Biochemist: How does the starting minibinder sit on its target, a DUF306 domain-containing protein from Rhodobacterales?

Target: MNVLAMSLLILAACNDETLSGYAPEKTTWVWQELDGGPAPARASLKLDPRGQVSGQAPCNSYSAKVTVPYPWFELGNIIASRRACPELAAETAYFSALKAMSLAEVSGDTLLLNNDAGRDMLFVASP

Starting design: SINLEPFQDLEFFFYTDDGETIIFESPQEWYQYALDNGFTDEEIYELMKEAYFFEYGDDKGLQ

Structural biologist: All the structures and binding effects here are predicted by computation, not measured. The binder's first strand and the loop before it pair with the target's backbone at I78, A80 and R82. Binder E11 and D17 form salt bridges with target R82 and K99, while two helices and a loop cover the neighboring surface, including target S61 and I79.

Biochemist: Binder F14, in that strand, touches target N77 and I79. What does F14V do?

Structural biologist: The design is expected to be a stronger binder and becomes the current lead. Valine keeps only the N77 contact, but binder Y33 now hydrogen-bonds to N77 and binder A34 reaches I79. The smaller side chain may let the first helix settle closer.

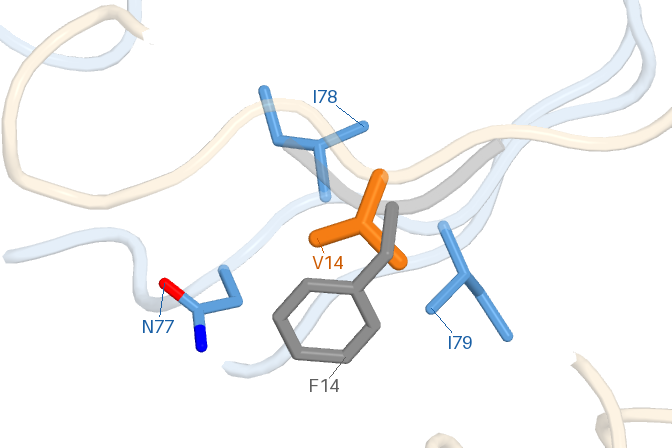
F14V beside target N77, I78 and I79, with the old side chain gray, the new one orange and target residues blue. The close-ups each come from a single predicted structure, whose polar contacts are dashed; the text follows the consensus of the predictions, so the two can differ.

Biochemist: V14 rests on target N77, and T16 grazes target N77 and K99. What about V14Y/T16E?

Structural biologist: The calculation strongly disfavors it. Tyrosine reaches target I79 and glutamate hydrogen-bonds to N77, but binder Y33 and A34 lose their new contacts. Renewed crowding is plausible, though either substitution could be responsible.

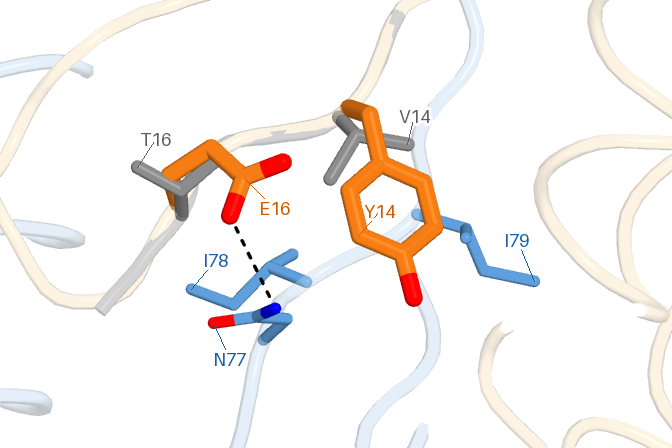
V14Y/T16E with target N77, I78 and I79.

Biochemist: And D17E, where aspartate pairs with target K99 and makes a backbone hydrogen bond to target N77?

Structural biologist: Predicted binding is about the same, so D17 stays. Glutamate keeps the backbone bond and lies against target G76 and N77, perhaps offsetting the lost salt bridge.

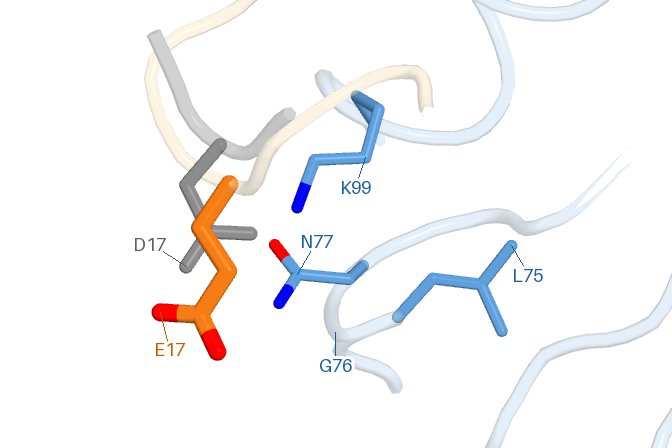
D17E near target G76, N77 and K99.

Biochemist: T16 still only brushes target N77 and K99. How does T16Q fare?

Structural biologist: It is favored by the calculation and joins the current lead. Glutamine lies against N77, and binder Y33 gains contact with target I79. The longer side chain probably spans a gap that threonine leaves.

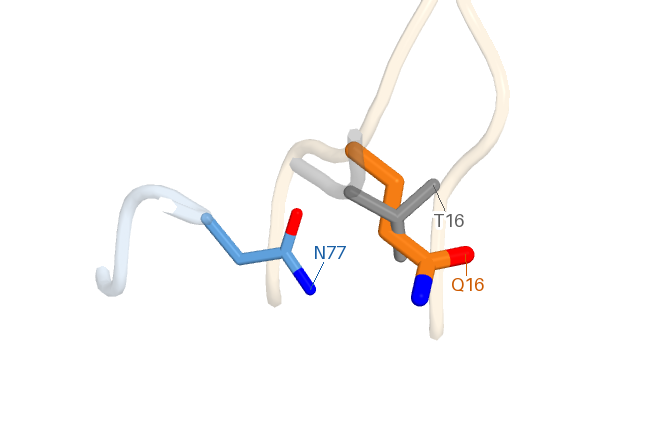
T16Q next to target N77.

Biochemist: Y15 contacts target I78, F95, S96 and K99, while I23, in the second strand, touches target R82. What happens with Y15I/I23P?

Structural biologist: This is expected to be a weaker binder. Isoleucine misses S96 and K99, proline hardly reaches R82, and binder E11 loses its salt bridge. Proline also tends to disrupt strands, so both substitutions may contribute.

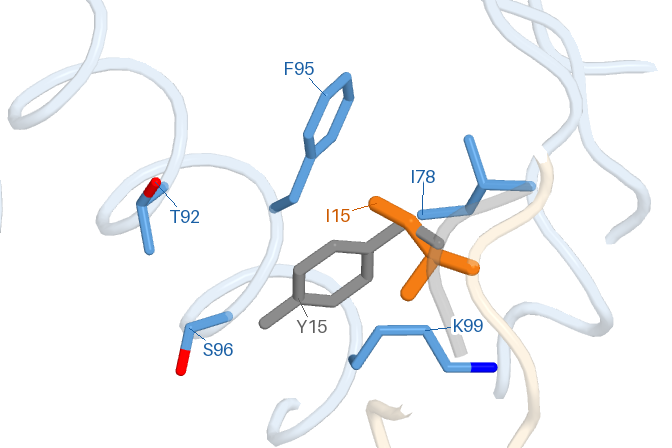
Y15I among target I78, F95, S96 and K99.

Biochemist: What about Y15F, which removes just the hydroxyl from the ring touching those four target residues?

Structural biologist: The calculation disfavors it. Phenylalanine keeps all four neighbors and the backbone bond to target I78, so the contacts don't explain the loss.

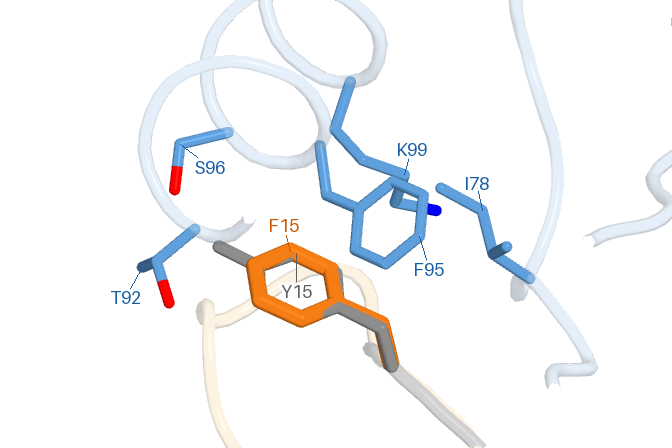
Y15F among target I78, F95, S96 and K99.

Biochemist: In the second helix, L47 touches target S61, Y62, S63, I79 and A80, and F54 touches target Q56 and R83. How does L47V/F54Q compare?

Structural biologist: It is expected to be a stronger binder, and both substitutions carry forward. V47 gives up I79 but adds a backbone hydrogen bond to S61. Q54 hydrogen-bonds to Q56 and stays against R83. An amide may suit that polar patch better than a ring, though neither substitution can be credited alone.

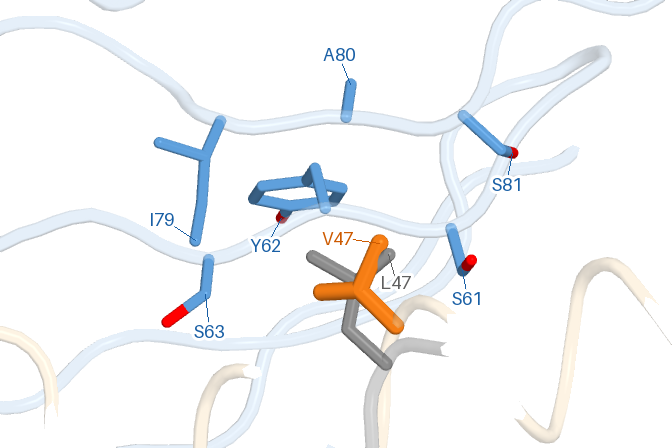
L47V facing target S61, Y62, S63, I79 and A80.

Biochemist: E50, on the same helix, leans on target S61. Does E50L matter?

Structural biologist: The prediction hardly moves, and the current lead stands. Leucine also touches S61, suggesting that the charge is dispensable.

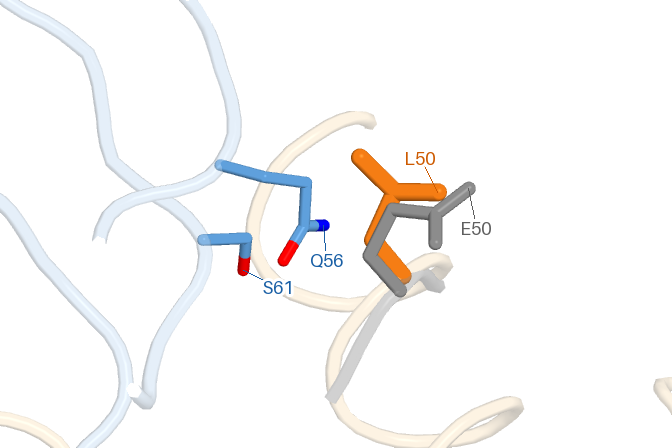
E50L beside target Q56 and S61.

Biochemist: Back in the first strand, F12 lies against target S81. What about F12Y?

Structural biologist: A weaker binder is expected. Tyrosine still meets S81, and no change in contacts accounts for the cost of its hydroxyl.

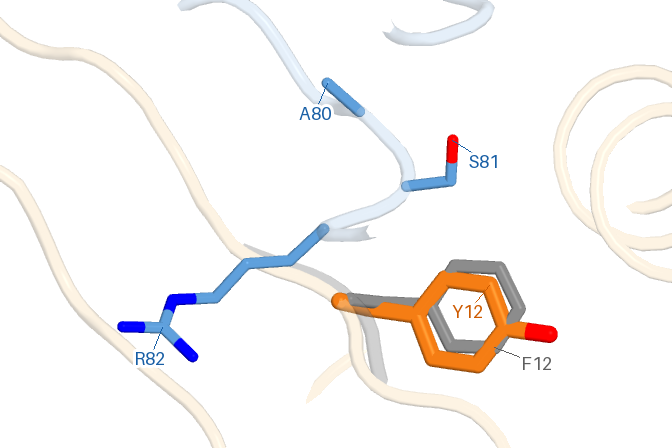
F12Y near target A80, S81 and R82.

Biochemist: And V14M, replacing the valine against target N77?

Structural biologist: That design is heavily disfavored by the calculation. Methionine still touches N77, but binder Y33 loses its hydrogen bond there, and binder Y15 and F39 each lose a contact. As with the aromatic residues, the side chain may be too large for this spot.

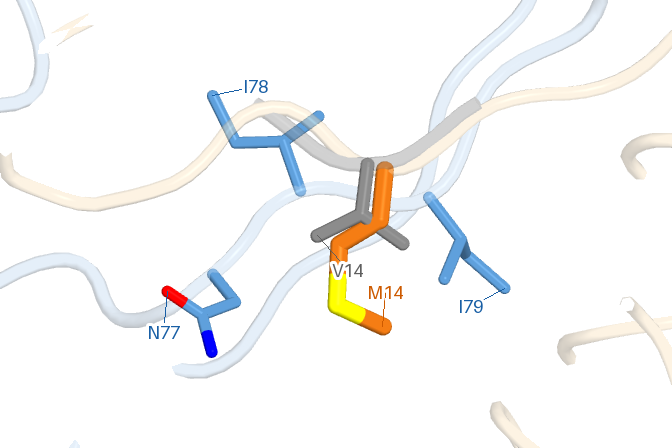
V14M with target N77, I78 and I79.

Biochemist: What does E50Q do at the contact with target S61?

Structural biologist: It leaves predicted binding essentially unchanged. Glutamine, neutral and similar in size, makes the same contact, and E50 stays.

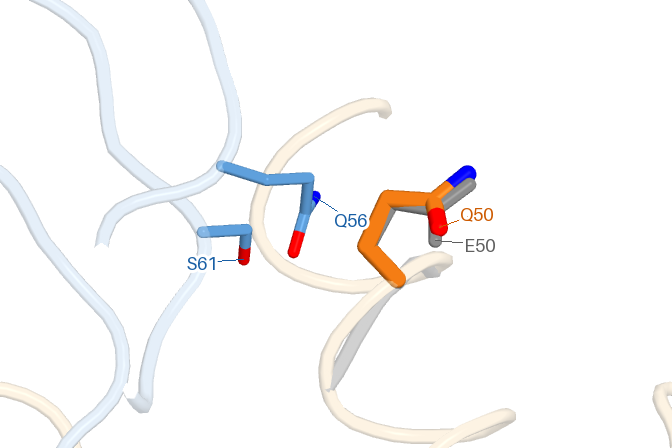
E50Q beside target Q56 and S61.

Biochemist: Y15A removes the ring that meets target I78, F95, S96 and K99. What follows?

Structural biologist: The design is expected to be a weaker binder. Alanine keeps the backbone bond and contact with I78 but is too short to reach the other three, on the target's helix, which likely explains the drop.

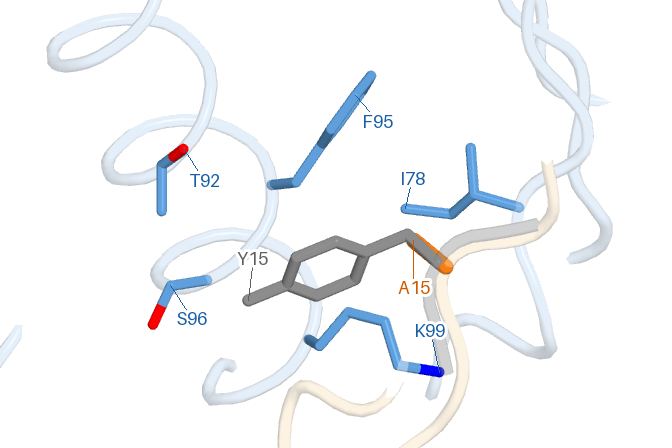
Y15A among target I78, F95, S96 and K99.

Biochemist: E11 holds target R82 through both backbone and charge, and F12 touches target S81. How about E11Q/F12L?

Structural biologist: A much weaker binder is expected. The backbone bond and S81 contact survive, but neutral glutamine cannot form the salt bridge. Losing that pair may matter, as may losing the ring.

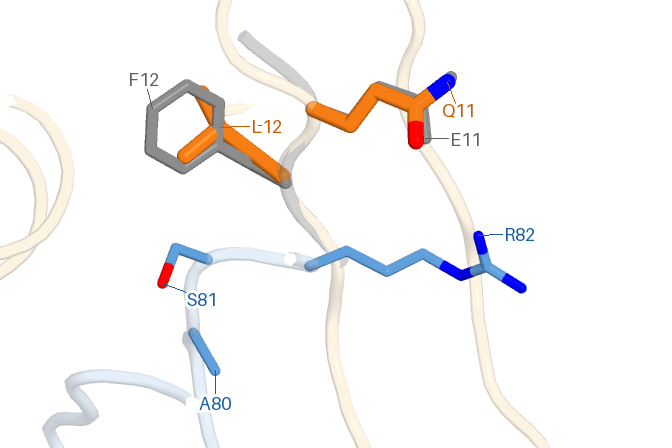
E11Q/F12L near target A80, S81 and R82.

Biochemist: And F12D, putting a charge where the ring meets target S81?

Structural biologist: The calculation disfavors it by a wide margin. D12 takes over E11's backbone bond and salt bridge with target R82, while binder V14 replaces F13 in pairing with target A80. The strand appears to slip by one residue, probably misplacing its side chains.

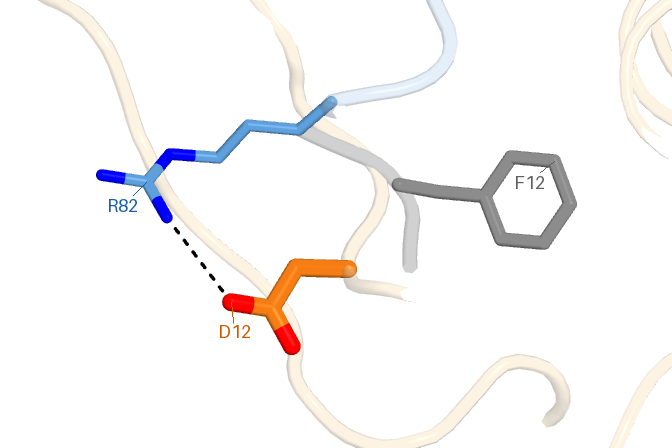
F12D at target R82, with the old binder laid onto the new pose.

Biochemist: What about E50T, shortening the side chain that touches target S61?

Structural biologist: It comes out level with the current lead in the calculation. Threonine also reaches S61, a contact that seems to ask little of the side chain.

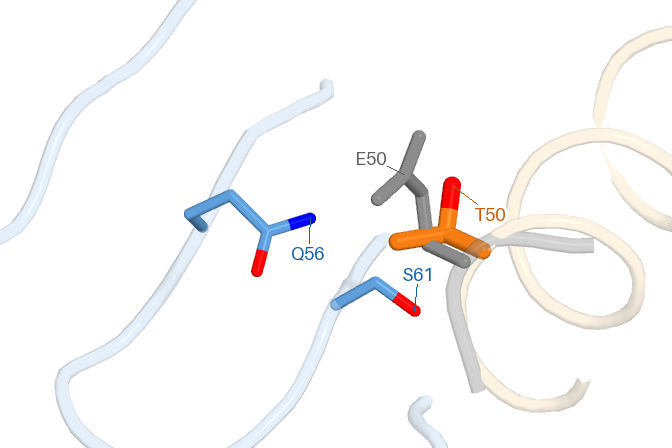
E50T beside target Q56 and S61.

Biochemist: Q16 touches target N77, and F39, in a loop, covers target S63, A64, K65 and I79. How does Q16T/F39M do?

Structural biologist: It is expected to be a far weaker binder. Threonine only skims N77, and methionine keeps just A64 and I79. Undoing the earlier gain at position 16 probably contributes, and a flexible chain may cover this surface less well than a flat ring.

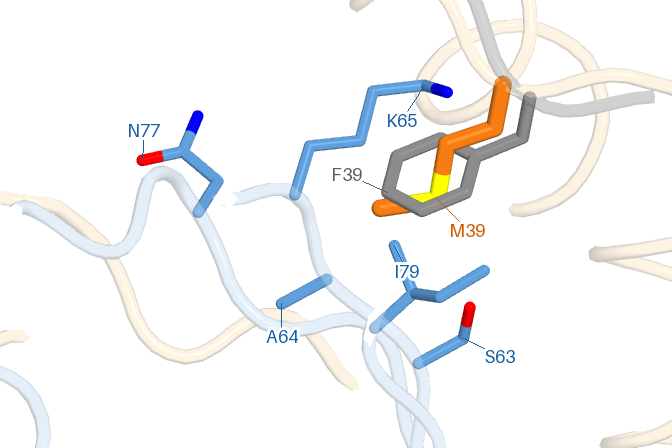
F39M facing target S63, A64, K65 and I79.

Biochemist: F13 pairs with the backbone of target A80 and also touches target S81, R82 and F95. What about F13Q?

Structural biologist: The calculation has no clear preference, so F13 remains. Glutamine keeps the pairing and loses F95 but hydrogen-bonds to the backbone of S81, which may compensate.

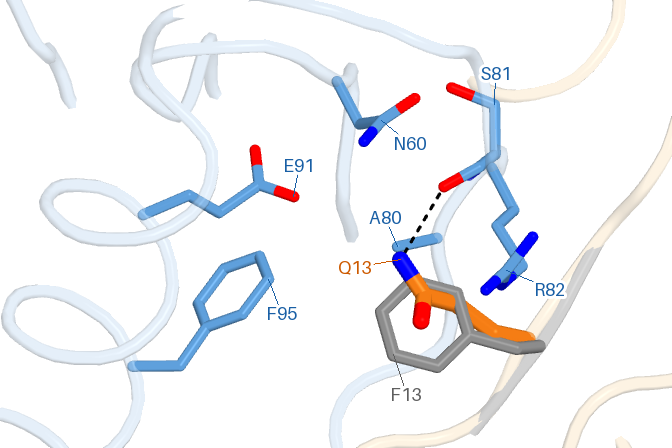
F13Q among target A80, S81, R82 and F95.

Biochemist: D17 forms a salt bridge with target K99, and E50 meets target S61. What does D17F/E50G do?

Structural biologist: Expected binding is much the same, and neither substitution is kept. Phenylalanine finds no stable partner, and glycine scarcely reaches the target. New backbone hydrogen bonds, from binder Q16 to target K99 and binder E43 to target S63, may make up the difference.

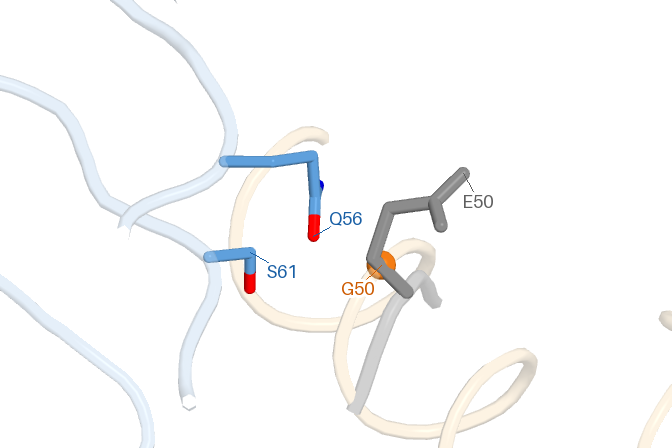
E50G beside target Q56 and S61.

Biochemist: V47 sits against target Y62, S63 and A80, with a backbone bond to target S61. And V47S?

Structural biologist: It is strongly disfavored by the calculation. Serine loses that bond and only grazes S61 and S63. It is probably too small and polar to fill the space.

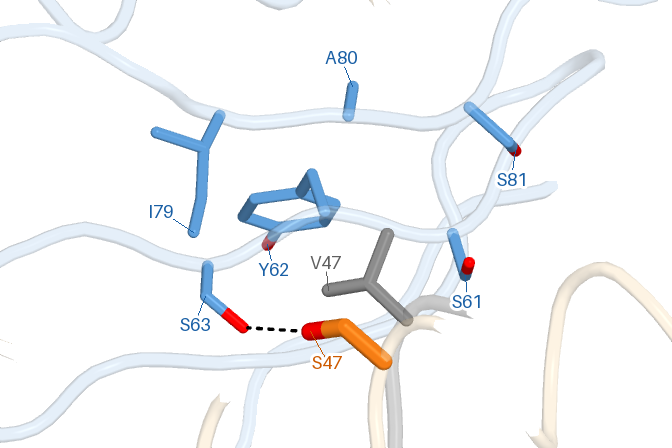
V47S facing target S61, Y62, S63 and A80.

Biochemist: Which design is best overall?

Structural biologist: The one carrying F14V/T16Q/L47V/F54Q. It is expected to be a much stronger binder than the start, and its interface is predicted with confidence.

Final design: SINLEPFQDLEFFVYQDDGETIIFESPQEWYQYALDNGFTDEEIYEVMKEAYFQEYGDDKGLQ

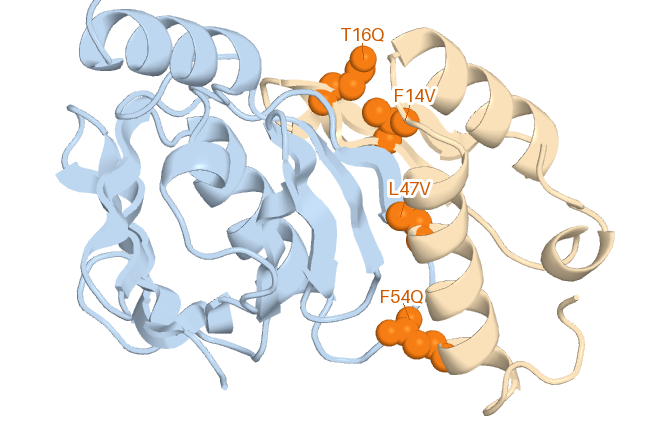
The final complex, with the target pale blue, the binder pale orange and side chains that differ from the start as orange spheres.

Biochemist: So what does this target want from a binder?

Structural biologist: The predictions favor a strand held in register, with binder positions 11, 13 and 15 paired to target R82, A80 and I78. Along it they prefer phenylalanine at 12, a compact valine at 14, tyrosine at 15 against the target's helix, and glutamine at 16 against target N77. Binder position 47 seems to need a nonpolar side chain such as valine. Binder E11, F39 and Q54 also look useful, though the evidence comes only from paired substitutions.

Binder positions 17 and 50 tolerate varied side chains, and 13 accepts glutamine. The predictions argue against bulk at 14, trimming the tyrosine at 15, serine at 47, and tyrosine or aspartate at 12, where the acid can pull the strand out of register.